# Nanobody design against a KOW domain-containing protein from Myxococcia

Target sequence: MLTYTPSEKERLLSLCPFQIGERVKFKSGHDLAGKQGTITRIRPSHLIRDKLLIAVDVDDVEDDFENFGYAEHLDRIESKQPPVQTT

Starting nanobody, numbered sequentially rather than by an antibody scheme: QVQLVESGGGLVRPGGSLRLSCAASGSTFLIFYMGWYRQAPGKQRELVARIFSDGRINYADSVKGRFTISRDNAKNAVYLQMNSLKPEDTAVYYCNAKHMGRKVLSYWGQGTQVTVSS

All structures and binding outcomes here came from computational prediction, not measurement.

## Round 1: p.Asn58Trp + p.Leu105Lys

The binder's Asn58, in CDR2, rested against target Phe65, while Leu105, in CDR3, grazed target Asp31. The pair was predicted to weaken binding relative to the parent, here the starting nanobody, and was dropped. Trp58 left Phe65 and only brushed target Asp64, and Lys105 formed no salt bridge with Asp31. The bulky indole may have fitted poorly, though neither change was tested alone.

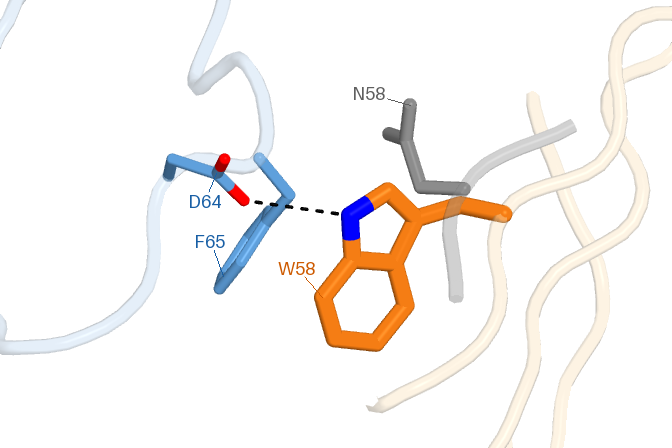
p.Asn58Trp near target Asp64 and Phe65, with the old side chain gray, the new one orange and target residues blue. The close-ups each come from a single predicted structure, whose polar contacts are dashed; the description keeps to bonds found in a majority of the models.

## Round 2: p.Val104Pro

In CDR3, Val104 formed backbone-to-backbone hydrogen bonds with target Gly29 and Asp31 and lay against target His30. Proline was expected to reduce affinity, so the parent stayed. Pro104 kept the Asp31 bond and touched target His30 and His73, but the Gly29 bond disappeared, probably because proline has no backbone NH to donate.

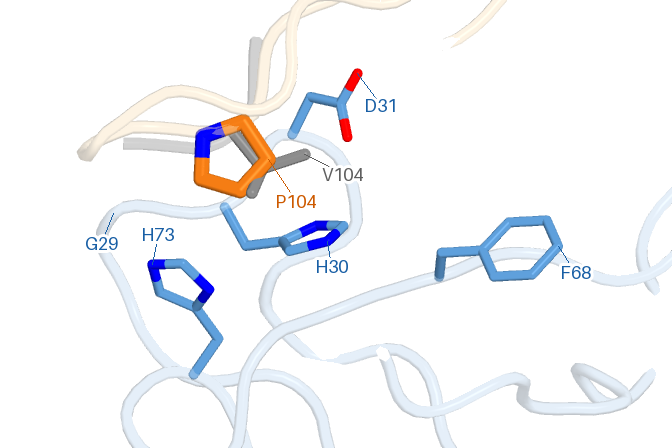
p.Val104Pro with target Gly29, His30, Asp31, Phe68 and His73.

## Round 3: p.Gly101Tyr + p.Ser106Tyr

Gly101 of CDR3 lightly touched target Ile48, Tyr70 and His73, and Ser106 hydrogen-bonded to target Asp31 through backbone and side chain. The tyrosines were predicted to be severely damaging and were discarded. No reliable binding pose emerged. Either ring could have crowded a place suited to a small residue.

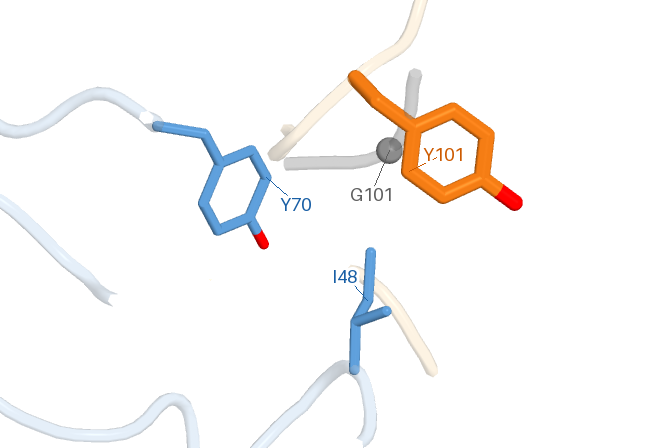
p.Gly101Tyr laid onto the parent's pose, beside target Ile48 and Tyr70.

## Round 4: p.Lys103Thr

The binder's Lys103 sat against target Gly29. Threonine was predicted to be neutral and was not adopted. It preserved that contact, suggesting that lysine's length and charge mattered little here.

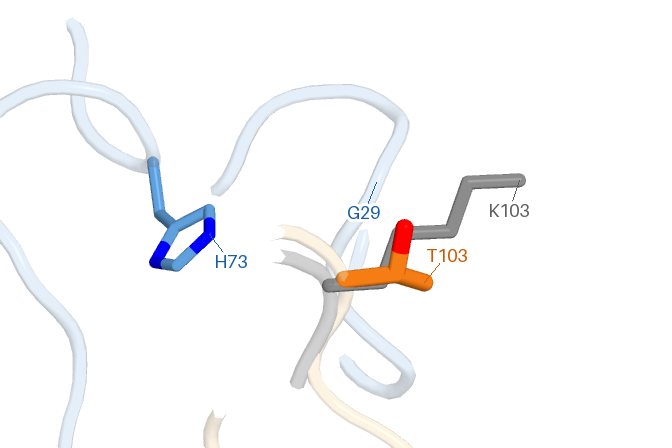
p.Lys103Thr with target Gly29 and His73.

## Round 5: p.Arg50Leu + p.Leu105Phe

Arg50 of CDR2 leaned on target Phe65 and hydrogen-bonded to the backbone of target Glu66, whereas Leu105 was marginal to Asp31. Binding was predicted to weaken sharply, and the parent was kept. The variant could not be placed with confidence. Leucine cannot supply arginine's side-chain hydrogen bond, a plausible cause, although Phe105 may have contributed.

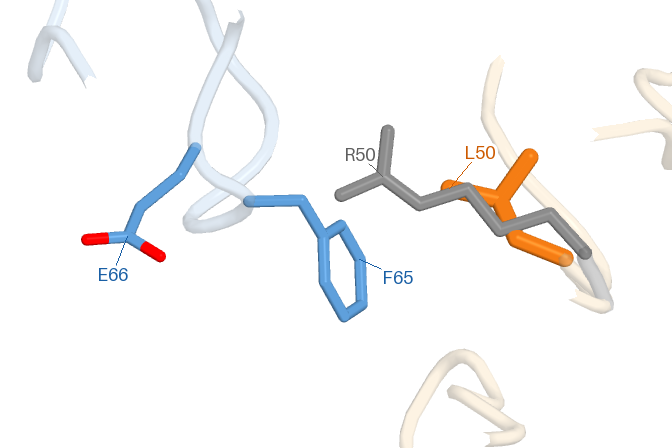
p.Arg50Leu laid onto the parent's pose, beside target Phe65 and Glu66.

## Round 6: p.Asp54Tyr

In CDR2, Asp54 made a salt bridge with target Arg43 and contacted target His46. The change was predicted to be tolerated, without gain, and the parent stood. Tyr54 retained the His46 contact but not the bridge, while binder Arg56 was no longer close to the like-charged Arg43. Either the bridge was worth little or reduced repulsion offset its loss.

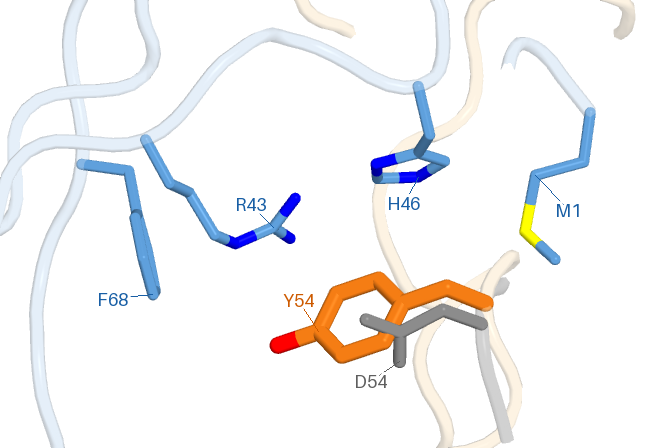
p.Asp54Tyr with target Met1, Arg43, His46 and Phe68.

## Round 7: p.Arg102Asp

Arg102 of CDR3 hydrogen-bonded to target His73 through its backbone. Reversing its charge was expected to enhance affinity, and this variant became the parent. Asp102 kept the bond; binder Val104 gained contact with His73, and binder Met100 lost a backbone hydrogen bond to target Tyr70. The new side chain had no target partner, so the contacts did not clearly explain the gain.

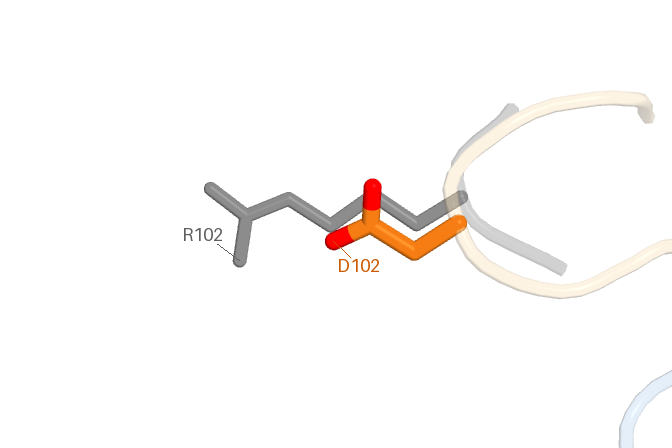
p.Arg102Asp, with no target residue near enough to be drawn.

## Round 8: p.Val104Ser

The parent's Val104 paired with the backbone of target Gly29 and Asp31 and now nestled against both His30 and His73. Serine was predicted to be strongly deleterious and was rejected. Ser104 held no stable target contact. Since serine can make the same backbone bonds, valine's branched, nonpolar side chain probably helped hold this segment in place.

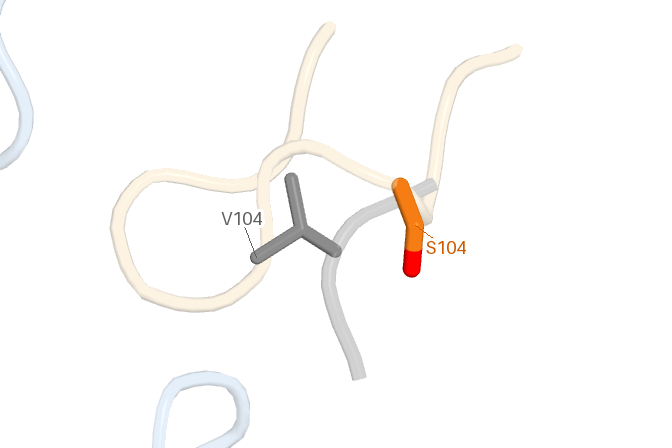
p.Val104Ser, with the parent laid onto the new pose and no target residue near enough to be drawn.

## Round 9: p.Arg56Gly + p.Lys103Leu

Arg56 of CDR2 lay near the similarly positive target Arg43, and Lys103 touched target Gly29. A large drop in affinity was predicted, leaving the parent in place. No dependable pose was found. Because position 103 had accepted threonine, glycine loosening CDR2 was one possibility, but leucine could not be excluded.

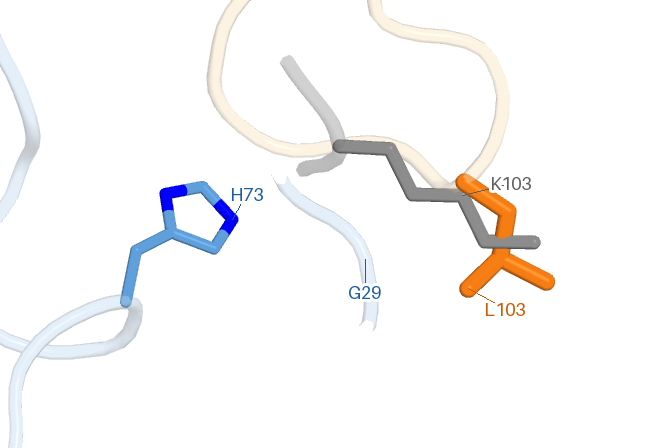
p.Lys103Leu with target Gly29 and His73.

## Round 10: p.Leu30His + p.Asp54Leu

Leu30 of CDR1 rested on target Leu47 and Ile48, and Asp54 now lay against target Met1 and His46. The combination was predicted to be neutral and was not carried forward. Both replacements kept those contacts, and the binder's new His30 added a hydrogen bond to the backbone of target Leu47. Binder Arg50 traded its bond to target Glu66 for a salt bridge with Asp63, so gains and losses may have cancelled.

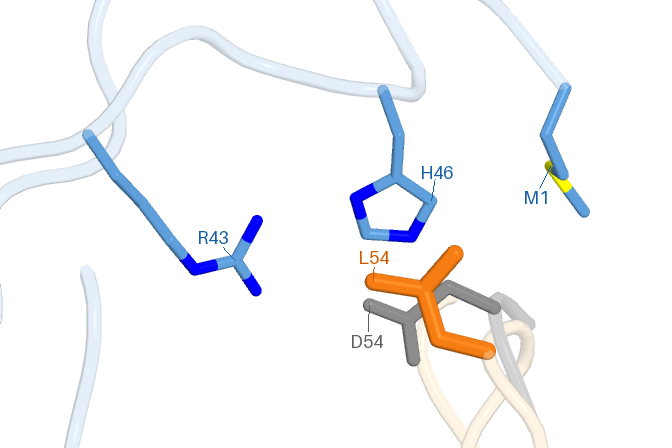
p.Asp54Leu with target Met1, Arg43 and His46.

## Round 11: p.Met100Leu + p.Gly101Arg

In CDR3, Met100 lay across target Phe68, Gly69 and Tyr70, and the backbone of Gly101 hydrogen-bonded to target His73. These changes were predicted to be highly damaging and were set aside. The model gave no trustworthy pose. Branched leucine might not follow flexible methionine's path, or arginine might not fit where glycine had.

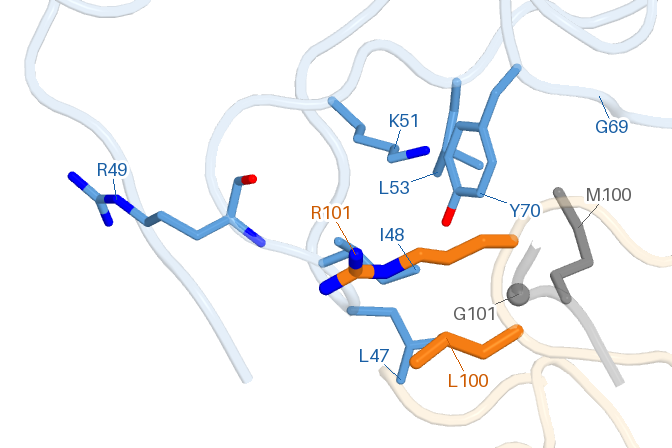
p.Met100Leu + p.Gly101Arg laid onto the parent's pose, with target residues including Ile48, Leu53, Gly69 and Tyr70.

## Round 12: p.Phe29Ile + p.Phe32Leu

In CDR1, Phe29 skimmed target Leu47, while Phe32 contacted target His46, Leu47, Leu53 and Phe68. The pair was predicted to be advantageous and became the new parent. Ile29 remained peripheral, Leu32 kept all but the His46 contact, and binder Met100 recovered its backbone bond to target Tyr70. A smaller nonpolar residue may have suited this hydrophobic patch, but the changes were not separated.

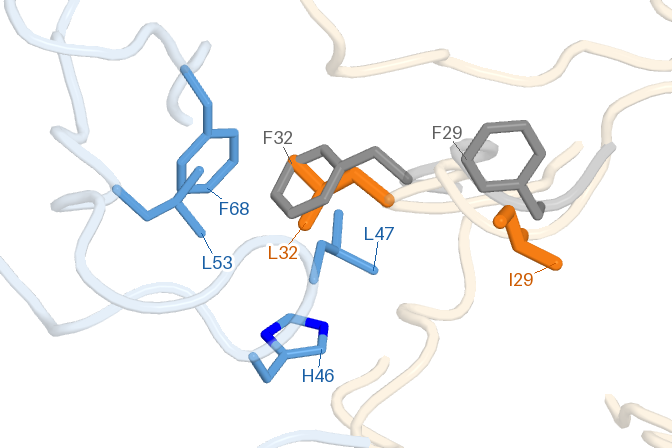
p.Phe29Ile + p.Phe32Leu with target His46, Leu47, Leu53 and Phe68.

## Round 13: p.Phe52Met + p.Val104Asn

Phe52 of CDR2 pressed on target Phe68, and Val104 retained its backbone pairing and histidine contacts. The variant was expected to reduce affinity greatly and was not kept. Met52 still reached Phe68. Asn104 touched both target histidines and hydrogen-bonded to His30, but lost the pairing with Gly29 and Asp31. That loss echoed the earlier changes at 104 and was the likelier cause, though Met52 may have shared the blame.

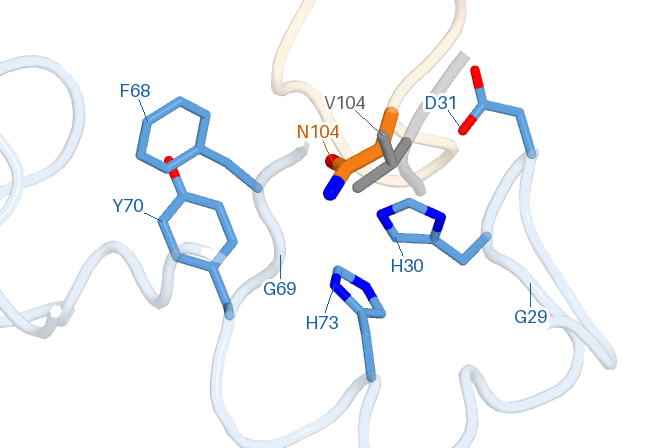
p.Val104Asn with target residues including Gly29, His30, Asp31 and His73.

## Round 14: p.Phe52Val + p.Gly101Glu

The binder's Phe52 met target Phe68, and Gly101 only brushed target Ile48, Tyr70 and His73. Together the changes were predicted to weaken binding drastically, so the parent remained. No convincing pose resulted. Tyrosine, arginine and glutamate at 101 had all accompanied this result, hinting at a need for glycine, although each came with another change, here the loss of an aromatic ring.

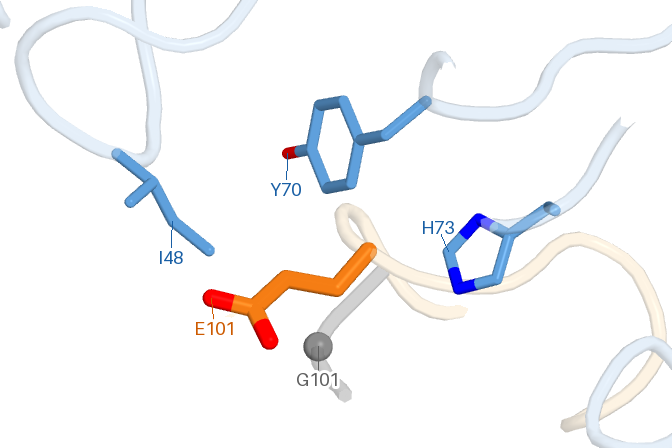
p.Gly101Glu laid onto the parent's pose, beside target Ile48, Tyr70 and His73.

## Round 15: p.Leu32Glu + p.Arg56Tyr

The binder's Leu32 sat among target Leu47, Leu53 and Phe68, while Arg56 lay near target Arg41 and Arg43. The result was predicted to be markedly deleterious and was discarded. Glu32 hydrogen-bonded to target Ser45 and Tyr70 but left Phe68; Tyr56 hydrogen-bonded to Arg41 and lay on Arg43. Placing a carboxylate among nonpolar residues may have cost more than these bonds returned, though neither change was isolated.

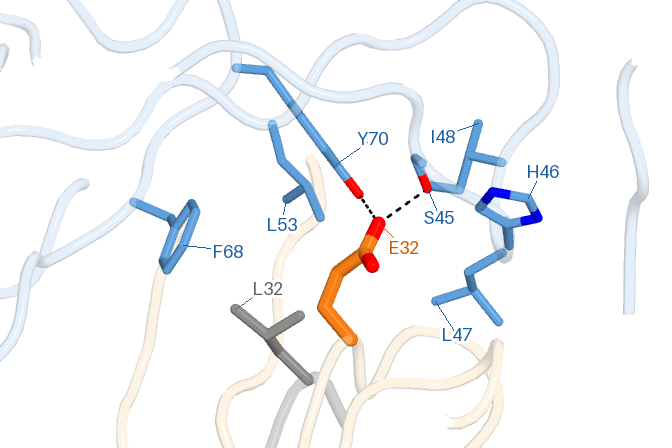
p.Leu32Glu with target residues including Ser45, Leu47, Leu53, Phe68 and Tyr70.

## Round 16: p.Ser53Asp + p.Asn58Glu

In CDR2, Ser53 hydrogen-bonded to target His46, and Asn58 touched target Phe65. The pair was predicted to strengthen binding and was adopted. Asp53 exchanged the His46 bond for a salt bridge with target Arg43 and contact with target Leu47. Glu58 stayed on Phe65, and binder Arg56 was no longer near Arg43. Better charge matching probably helped, but the credit belonged to the pair.

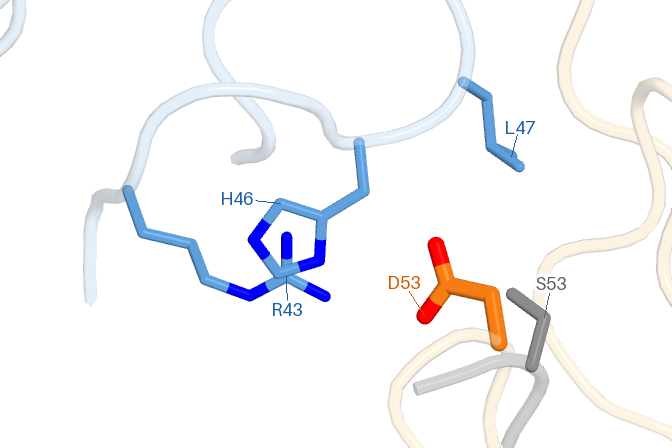
p.Ser53Asp with target Arg43, His46 and Leu47.

## The final design and what the target favored

The best design carried p.Phe29Ile + p.Phe32Leu + p.Ser53Asp + p.Asn58Glu + p.Arg102Asp. It had a confidently modelled interface and was predicted to bind far better than the starting nanobody.

Final sequence: QVQLVESGGGLVRPGGSLRLSCAASGSTILILYMGWYRQAPGKQRELVARIFDDGRIEYADSVKGRFTISRDNAKNAVYLQMNSLKPEDTAVYYCNAKHMGDKVLSYWGQGTQVTVSS

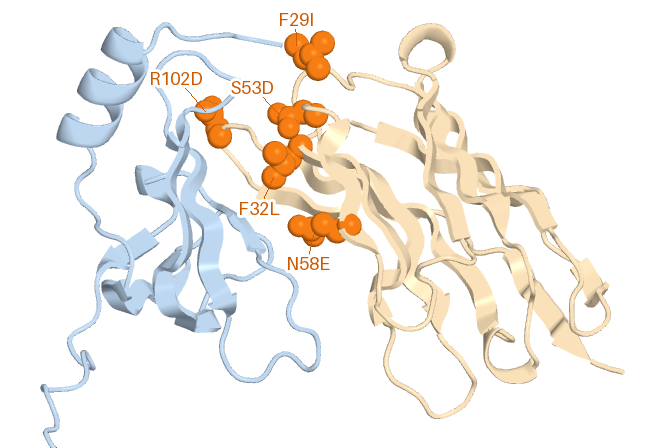
The whole final complex, with the target pale blue, the binder pale orange and side chains differing from the start as orange spheres.

The predictions favored nonpolar cover for the target's Leu47, Ile48, Leu53 and Phe68, supplied by binder Leu30, Leu32, Tyr33, Phe52 and Met100. In CDR3, they favored Val104 pairing with the backbone of target Gly29 and Asp31, supported by Lys98 and Ser106 bonding to Asp31. Aspartate was preferred to arginine at 102, and glycine appeared safest at 101.

In CDR2, the favored arrangement put acidic Asp53 against target Arg43, Glu58 on Phe65 and Arg50 at the Glu66 backbone. Binder positions 30, 54 and 103 accepted some substitutions without predicted gain.

The clearest thing to avoid was proline or a polar residue at 104. On evidence from paired changes only, the predictions also disfavored large side chains at 101 or 106, a charge at 32, tryptophan at 58, and replacing Arg50, Phe52, Met100 or Arg56, even though Arg56 remained near the target's positive Arg41.